# Substitutions in an antibody Fv against Phage Tail protein X

The target is Phage Tail protein X from Desulfovibrio.

Target sequence: MAAKTYRTVQGDAWDSIAYKLWAKEHFMHYLMAANPAHLDILVFTAGIELSVPALPVSSTTTEGLPPWMQ

Starting Fv, numbered sequentially along each chain: VH: QVQLKESGPGLVAPSQSLSITCTVSGFSLTSYVVSWIRQPPGKGLEWLGVISIIDYILYNSAFLSRLSISKDNSKSQVFLKMNSLQTDDTAIYYCVRSENARMDVWGAGTTVTVSS VL: DVLMTQTPLSLPVSLGDQASISCRSSQSLVNDNGKTYLEWYLQKPGQSPQLLIYKVSNRASGVPDRFSGSGSGTDFTLKINRVEAEDLGLYYCFQILDDSYTFGGGTKLEIK

The predicted pose of the binder on its target:
């Protein structure tokens, strides 16, 4: 997804969207920080556009390079 | 109807590679996460890894050196490749649809036997 | 890695009995978002596993209300109020904490 956006479906929540994007519900804080205008939403309706941030380099799916070379 | 169907080689010799294709129907790989699970004969379930809707991948750390997961959204297929098979890699291999970590729809599984 | 210990390994019951299955983690499963991602699965003989409970205590769609989940931190319990023949099989807990995705070792629910 080069567009860096996610369009919500009915019933989405911050943690369920983080799981869809990164397989890690606890990454919802990264998603929330990128979307301050929507922080009052607990359960999304369909059709809301969210910005998808780049994650910090610290995943177990890392490229095997030292941190300073990533 | 939501379905996942695994297709694998059945029998594989030790030291060779395993390739399994999971073909999904009734949902889009751009909307749902797919996980891979295996179950050795008479043993418990073992989580292998997951691929997200944006192709982000997590692997079980015990398999990082020899496991690869990929997908083709247009073909509705998810792929598992495992190198350097040994006899203890004999198992039923499942692909599973996940929503919010809930593995709600499982394939029927494909049996892979690693034997000389 | 987070280790998950399930007890008992085998649980013989009579139909109509209450059954309790325990799952204990090597560390707290409370994530930094305050939520706990602990699930229960049933594998009936000859079938693929099926989801019963998610987020500790929520029943999946179509799961009878005789199944309930509870617990917090490191200790979790699946309870079956009145065991029926269709409940027999292998039960697994499953957890997600950070990068650790771990099944318990399984509990076989079987007739005495």
């Amino acid at each position: 997804m080069a567009a860096k956006t996610y369009r919500t479906v009915q019933g989405d929540a911050w943690d369920s969207i983080a799981y869809k994007l990164w397989a890690k519900e606890h990454f919802m804080h990264y998603l929330m920080a990128a979307n301050p205008a929507h922080l009052d939403i607990l359960v999304f309706t369909a059709g809301i556009e969210l910005s998808v941030p780049a994650l910090p380099v610290s995943s177990t799916t890392t490229e095997g390079l030292p941190p300073w070379m990533q | 109807q939501v379905q996942l169907k695994e297709s694998g080689p059945g029998l594989v010799a030790p030291s060779q590679s395993l390739s399994i294709t999971c073909t999904v129907s009734g949902f889009s790989l751009t909307s749902y996460v797919v996980s891979w699970i295996r179950q050795p004969p008479g043993k418990g379930l073992e989580w292998l890894g997951v691929i997200s809707i944006i192709d982000y991948i997590l692997y079980n750390s015990a398999f990082l050196s020899r496991l690869s997961i990929s997908k083709d959204n247009s073909k509705s297929q998810v792929f598992l490749k495992m190198n350097s098979l040994q006899t203890d890699d004999t198992a039923i291999y499942y692909c599973v649809r996940s929503e919010n970590a809930r593995m709600d729809v499982w394939g029927a599984g494909t049996t892979v036997t690693v034997s000389s | 890695d987070v280790l998950m210990t399930q007890t008992p390994l085998s649980l013989p019951v009579s139909l109509g009995d209450q059954a309790s299955i325990s799952c204990r983690s090597s560390q707290s499963l409370v994530n930094d978002n305050g939520k706990t991602y602990l699930e229960w699965y049933l594998q009936k003989p000859g079938q693929s596993p099926q989801l019963l409970i998610y987020k500790v205590s929520n029943r999946a769609s179509g799961v009878p209300d005789r199944f309930s989940g509870s617990g917090s931190g490191t200790d979790f319990t699946l309870k079956i109020n009145r065991v029926e023949a269709e409940d027999l099989g292998l039960y697994y807990c499953f957890q997600i904490l950070d990068d650790s995705y771990t099944f318990g070792g399984g509990t076989k629910l079987e007739i005495k």

No experiment stands behind these structures or binding outcomes; all are computed predictions.

## Heavy-chain Tyr56 to Lys

Computed against the starting design, heavy-chain Tyr56 to Lys is flat for binding. In CDR-H2, the tyrosine rests against target Trp22 and Leu55, while lysine keeps only Trp22. Its long aliphatic stem may replace enough of the ring to compensate. Tyrosine stays.

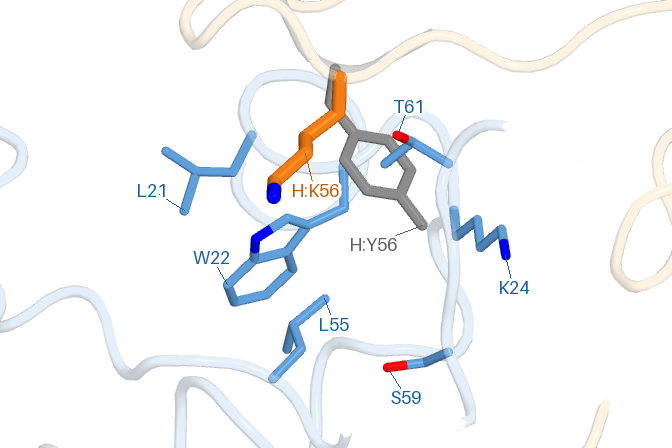
Heavy-chain Tyr56 to Lys, with the old side chain in gray, the new one in orange, and target residues, including Trp22 and Leu55, in blue. Dashes in these pictures mark polar contacts in a single prediction; the text follows the consensus of the predictions, so the two can differ.

## Heavy-chain Asn100 to Asp

Applied to this binder, heavy-chain Asn100 to Asp is predicted to be neutral for binding. Both side chains meet target Ser16 from CDR-H3. Aspartate also brings a negative charge near target Asp15 and Glu25, apparently at little net cost. The starting design remains the incumbent.

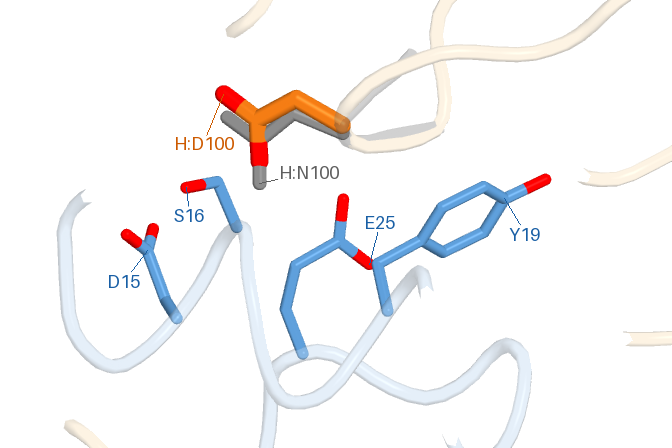
Heavy-chain Asn100 to Asp, with target Asp15, Ser16 and Glu25.

## Light-chain Tyr101 to His

The modelled interaction between the target and the light-chain Tyr101 to His variant benefits. This CDR-L3 tyrosine hydrogen-bonds to the backbone of target Ala23, whereas histidine only grazes target Tyr19 and Ala23. Elsewhere, heavy-chain Tyr56 gains contact with target Lys24. The smaller ring may let neighbouring loops settle, though the contacts do not clearly explain the gain. Histidine is carried forward.

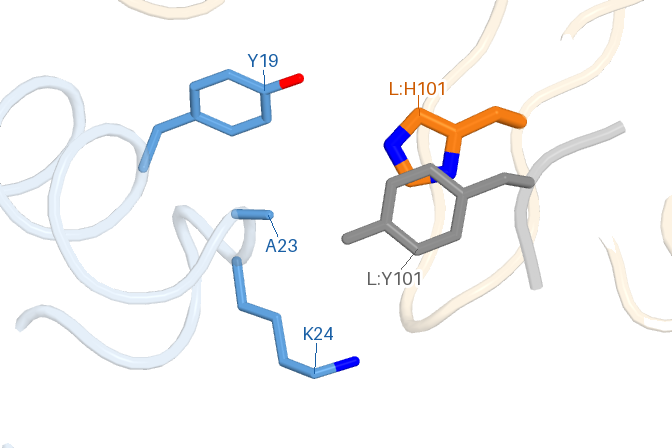
Light-chain Tyr101 to His, with target Tyr19, Ala23 and Lys24.

## Heavy-chain Ala101 to Tyr

Against the incumbent, heavy-chain Ala101 to Tyr computes as flat for binding. The CDR-H3 alanine touches target Tyr19 and Glu25. Tyrosine retains only Tyr19, while light-chain Asn31 picks up a hydrogen bond to target Glu25. The ring seems to fit without finding a new partner, and alanine stays.

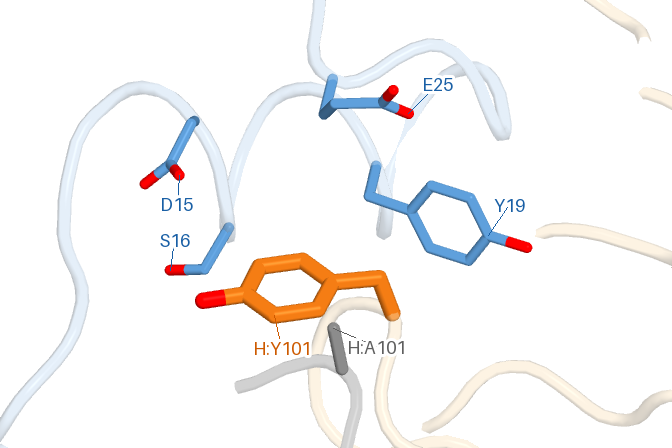
Heavy-chain Ala101 to Tyr, with target Tyr19 and Glu25.

## Heavy-chain Ile53 to Trp

Heavy-chain Ile53 to Trp is predicted to be highly detrimental to binding. This CDR-H2 isoleucine nestles among target Tyr6, Lys20 and Leu21, and its backbone hydrogen-bonds to that of Lys20. The variant cannot be placed reliably on the target, so its contacts are unknown. Plausibly, the indole is too bulky to let the backbones meet. Isoleucine stays.

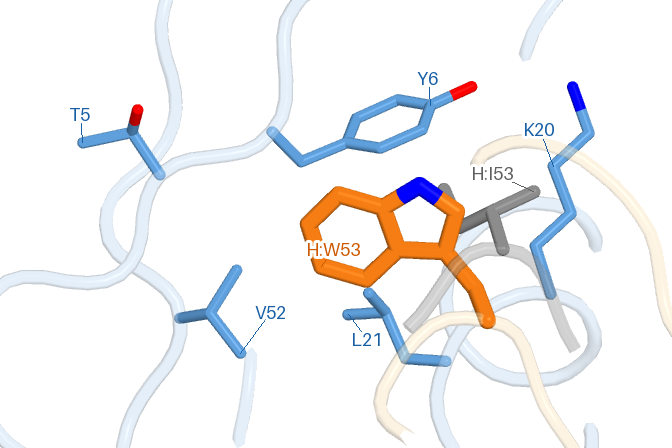
Heavy-chain Ile53 to Trp, with target Tyr6, Lys20 and Leu21.

## Heavy-chain Ser52 to Tyr, Ile54 to Gly and Asn100 to Gln

With heavy-chain Ser52 to Tyr, Ile54 to Gly and Asn100 to Gln, the predicted interaction suffers greatly. In the incumbent, Ser52 and Ile54 both lie against target Leu21, the serine hydrogen-bonding to its backbone, while Asn100 hydrogen-bonds to target Ser16. No dependable complex emerges for the variant. Crowding and lost hydrophobic contact in CDR-H2 could be responsible, but the substitutions cannot be judged separately. None is kept.

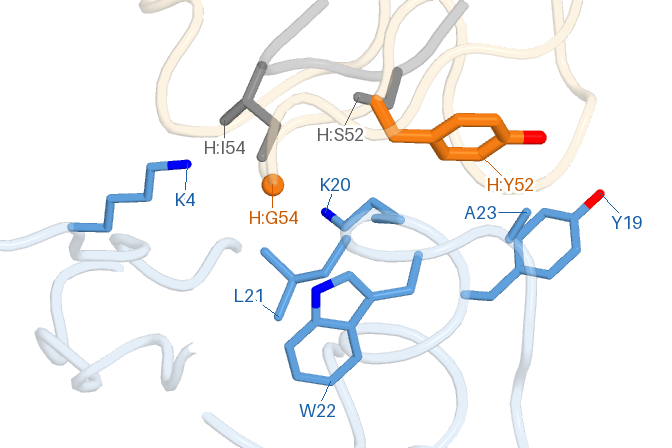
Heavy-chain Ser52 to Tyr and Ile54 to Gly, with target Lys20, Leu21 and Trp22.

## Heavy-chain Ser52 to Gly and Asn100 to Tyr, light-chain Asn31 to Ser

Computed against the incumbent, heavy-chain Ser52 to Gly and Asn100 to Tyr with light-chain Asn31 to Ser is strongly negative for binding. Glycine gives up the hydrogen bond and packing with target Leu21 and merely brushes Lys20. Tyrosine touches target Ser16 and Lys20 but lacks asparagine's hydrogen bond to Ser16. The light-chain serine preserves contact with target His26, while heavy-chain Tyr56 loses target Lys24. The missing hydrogen bonds may explain the decline, and the incumbent stands.

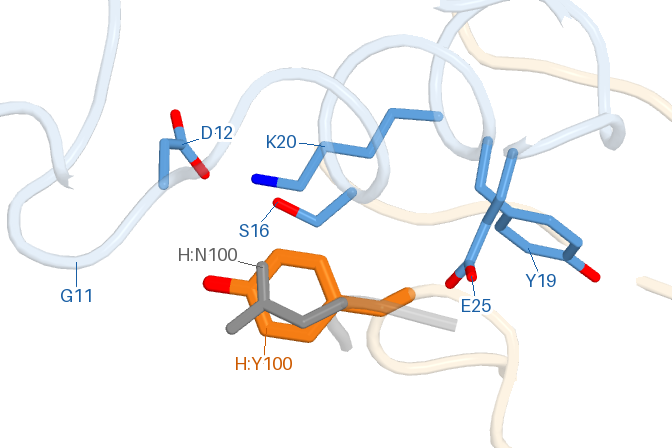
Heavy-chain Asn100 to Tyr, with target Ser16, Tyr19 and Lys20.

## Heavy-chain Ile53 to Val and Ala101 to Met, light-chain Asp99 to Met

Applied together, heavy-chain Ile53 to Val and Ala101 to Met and light-chain Asp99 to Met are predicted to be neutral for binding. Valine loses target Tyr6 but keeps Lys20, Leu21 and the backbone hydrogen bond. Heavy-chain Met101 adds contact with target Lys24, while light-chain Met99 trades a salt bridge to that lysine for contact with target Phe27.

The Fv also shifts: light-chain Tyr37 switches its hydrogen bond from target Asp15 to Glu25, and light-chain Lys55 gains a salt bridge there. Gains and losses may cancel, and the incumbent is retained.

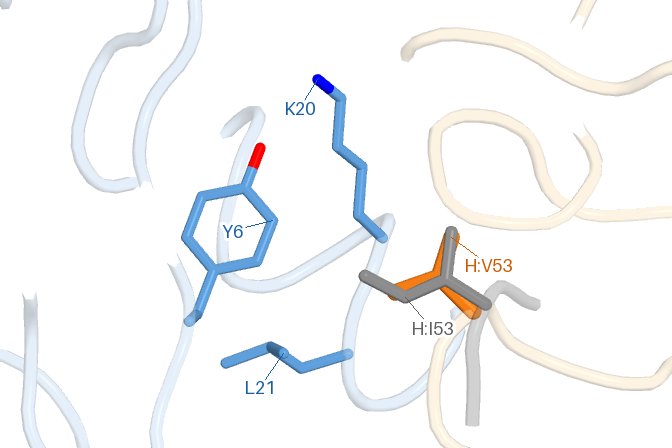
Heavy-chain Ile53 to Val, with target Tyr6, Lys20 and Leu21.

## Light-chain Asp99 to Glu

The predicted interaction between the target and the light-chain Asp99 to Glu variant benefits. Both acids form a salt bridge from CDR-L3 to target Lys24. Light-chain Tyr37 and Lys55, however, transfer their hydrogen bond and salt bridge from target Asp15 to Glu25, and heavy-chain Tyr56 releases target Lys24. Glutamate's extra methylene may let the light chain engage Glu25 while still holding the lysine. This design becomes the incumbent.

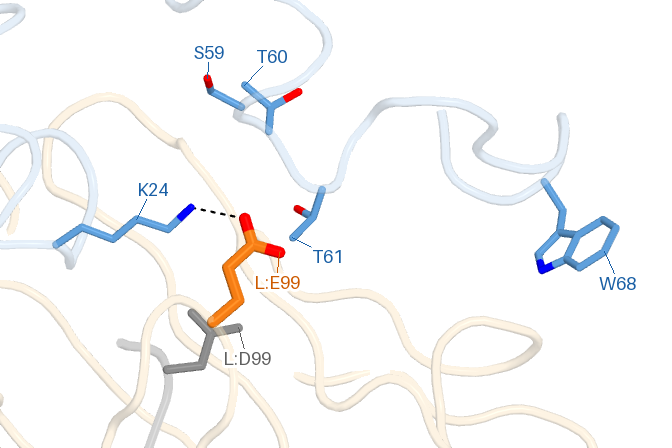
Light-chain Asp99 to Glu, with target Lys24, Thr61 and Trp68.

## Heavy-chain Ser52 to Tyr and Tyr59 to Phe, light-chain Asn33 to Gln

The computed effect of heavy-chain Ser52 to Tyr and Tyr59 to Phe with light-chain Asn33 to Gln is strongly negative for binding. The original residues contact target Leu21, Met69 and His26, respectively; the variant's placement is too uncertain to assign contacts. Tyrosine at heavy-chain position 52 again accompanies an unresolved complex, which suggests a shortage of room without isolating the cause. The incumbent stays.

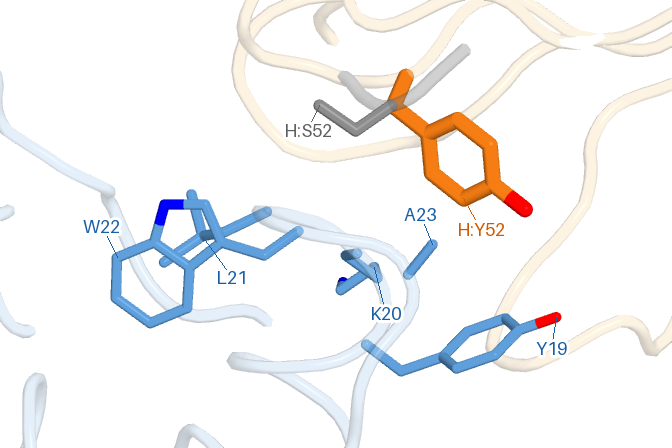
Heavy-chain Ser52 to Tyr, with target Leu21, Trp22 and Ala23.

## Heavy-chain Ile53 to Gln, light-chain Asn31 to Tyr and Tyr37 to Glu

In this binder, heavy-chain Ile53 to Gln with light-chain Asn31 to Tyr and Tyr37 to Glu is predicted to be severely detrimental to binding. Beforehand, the isoleucine sits among target Tyr6, Lys20 and Leu21, the asparagine skims target His26, and the tyrosine hydrogen-bonds to target Glu25. Afterwards, no trustworthy arrangement is found. A polar amide in a hydrophobic site and an acid beside Glu25 are both plausible liabilities. The design is set aside.

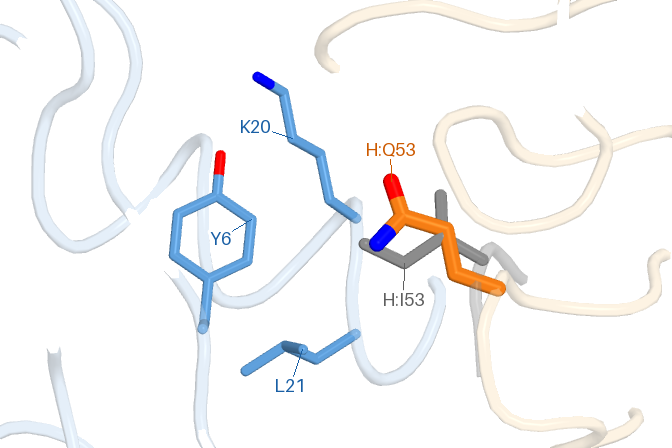
Heavy-chain Ile53 to Gln, with target Tyr6, Lys20 and Leu21.

## Light-chain Asn33 to Glu

The modelled interaction between the target and the light-chain Asn33 to Glu variant suffers. The CDR-L1 asparagine leans on target His26. Glutamate instead hydrogen-bonds to target His29, and the Fv moves on the target. The new bond apparently does not repay the lost contact and repositioning, so asparagine stays.

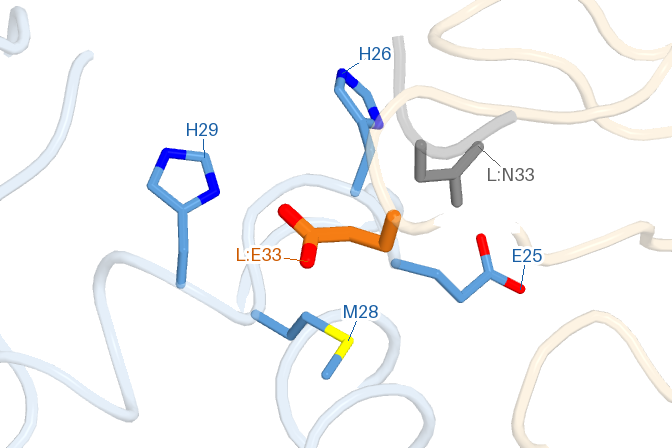
Light-chain Asn33 to Glu, with target His26 and His29.

## Heavy-chain Tyr56 to Ile, Tyr59 to Ile and Glu99 to Arg

Computed against the incumbent, heavy-chain Tyr56 to Ile, Tyr59 to Ile and Glu99 to Arg are together strongly negative for binding. Position 56 exchanges target Trp22 and Leu55 for Val57, and position 59 loses target Met69. Where the CDR-H3 glutamate hardly reaches target Tyr19, arginine bonds to the target's Gly11 backbone and pairs with Asp12, although it also nears the positive Lys20.

The Fv is displaced, gaining some contacts while heavy-chain Val50 and Ser98 lose target Ala23 and Tyr19, and light-chain Tyr37 loses its bond to target Glu25. The new contacts seem a poor exchange, and nothing is carried forward.

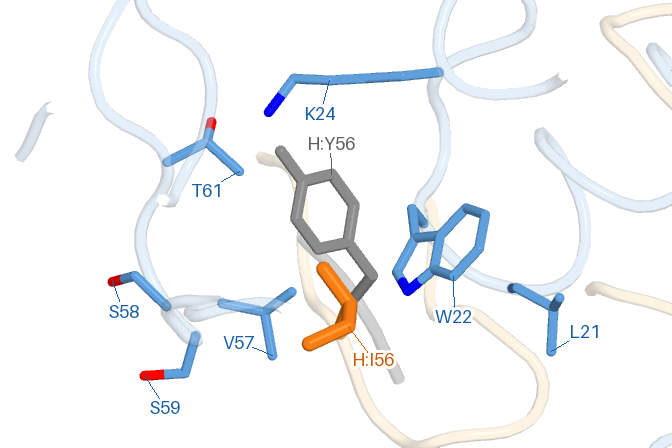
Heavy-chain Tyr56 to Ile, with target Trp22 and Val57.

## Heavy-chain Ser31 to Asp, Leu58 to Tyr and Asn100 to Arg

Applied to the incumbent, heavy-chain Ser31 to Asp, Leu58 to Tyr and Asn100 to Arg are predicted to be beneficial for binding. Position 31 in CDR-H1 remains in marginal contact with target Lys20. Tyr58 in CDR-H2 keeps leucine's contact with target Lys24, adds Ala23 and hydrogen-bonds to the Trp22 backbone. Arg100 retains target Ser16 and reaches the Gly11 backbone with a hydrogen bond.

Elsewhere, heavy-chain Ser52 moves its packing from target Leu21 to Trp22, and light-chain Asp98 gains a salt bridge to target Lys24. Longer side chains reaching backbone groups plausibly help, though no single substitution can take the credit. All three are kept.

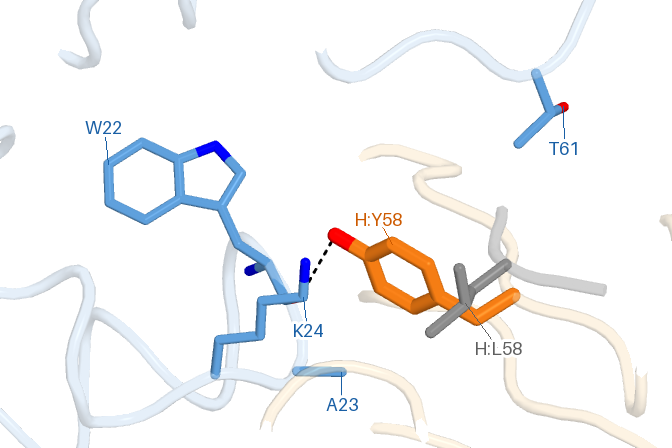
Heavy-chain Leu58 to Tyr, with target Trp22, Ala23 and Lys24.

## Heavy-chain Ser52 to Asp and Tyr56 to Gly, light-chain Tyr37 to Ser

With heavy-chain Ser52 to Asp and Tyr56 to Gly and light-chain Tyr37 to Ser, the predicted interaction suffers badly. The original residues engage the target's Leu21 backbone, Trp22, Leu55 and Glu25, and the variant has no reliably modelled position. Burying a charge near the backbone while removing two aromatic rings could account for this. The incumbent is unchanged.

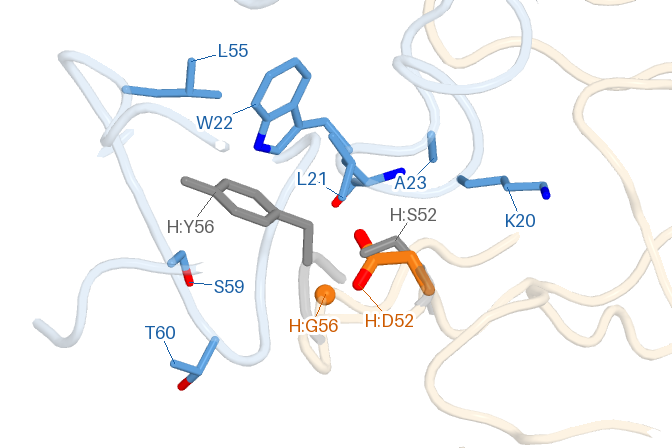
Heavy-chain Ser52 to Asp and Tyr56 to Gly, with target Leu21, Trp22 and Leu55.

## The resulting design and what the target wants

The best design overall combines light-chain Tyr101 to His and Asp99 to Glu with heavy-chain Ser31 to Asp, Leu58 to Tyr and Asn100 to Arg. Its predicted binding is far better than the starting design's, and its interface is modelled with confidence.

Final sequence: VH: QVQLKESGPGLVAPSQSLSITCTVSGFSLTDYVVSWIRQPPGKGLEWLGVISIIDYIYYNSAFLSRLSISKDNSKSQVFLKMNSLQTDDTAIYYCVRSERARMDVWGAGTTVTVSS VL: DVLMTQTPLSLPVSLGDQASISCRSSQSLVNDNGKTYLEWYLQKPGQSPQLLIYKVSNRASGVPDRFSGSGSGTDFTLKINRVEAEDLGLYYCFQILDESHTFGGGTKLEIK

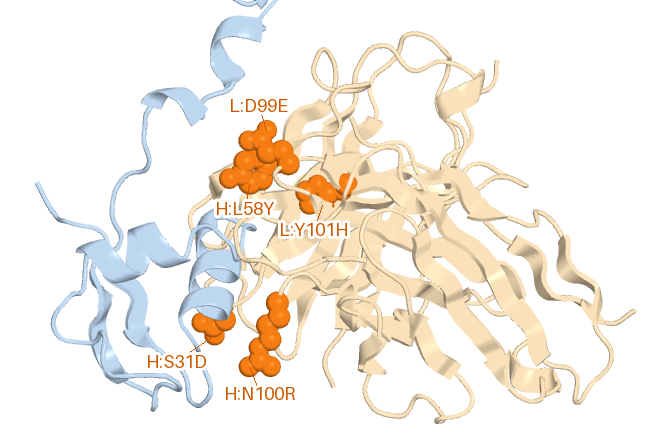
The final complex, with the target in pale blue, the binder in pale orange and side chains that differ from the start as orange spheres.

The predictions favor a CDR-H2 fitted closely to target Lys20 through Lys24. On the heavy chain, that means a small hydrogen-bonding serine at 52, branched aliphatic residues at 53 and 54, and a side chain at 56 long enough to cover target Trp22. Heavy-chain Val33, Ser98 and Ala101 surround target Tyr19. Heavy-chain Tyr58 and Arg100 reach the target's backbone, although they are supported only as a set with Asp31.

On the light chain, the predictions favor complementary polar groups: Asp98 and Glu99 for target Lys24, Lys35 for target Asp15, and Tyr37 and Lys55 for target Glu25. Histidine is preferred to tyrosine at light-chain 101.

They argue against tryptophan at heavy-chain 53 and glutamate at light-chain 33. Every design replacing heavy-chain Ser52 or light-chain Tyr37 also fares far worse, though always alongside other substitutions. The predictions favor keeping these residues and adding hydrogen bonds and salt bridges around them without disturbing the CDR-H2 fit.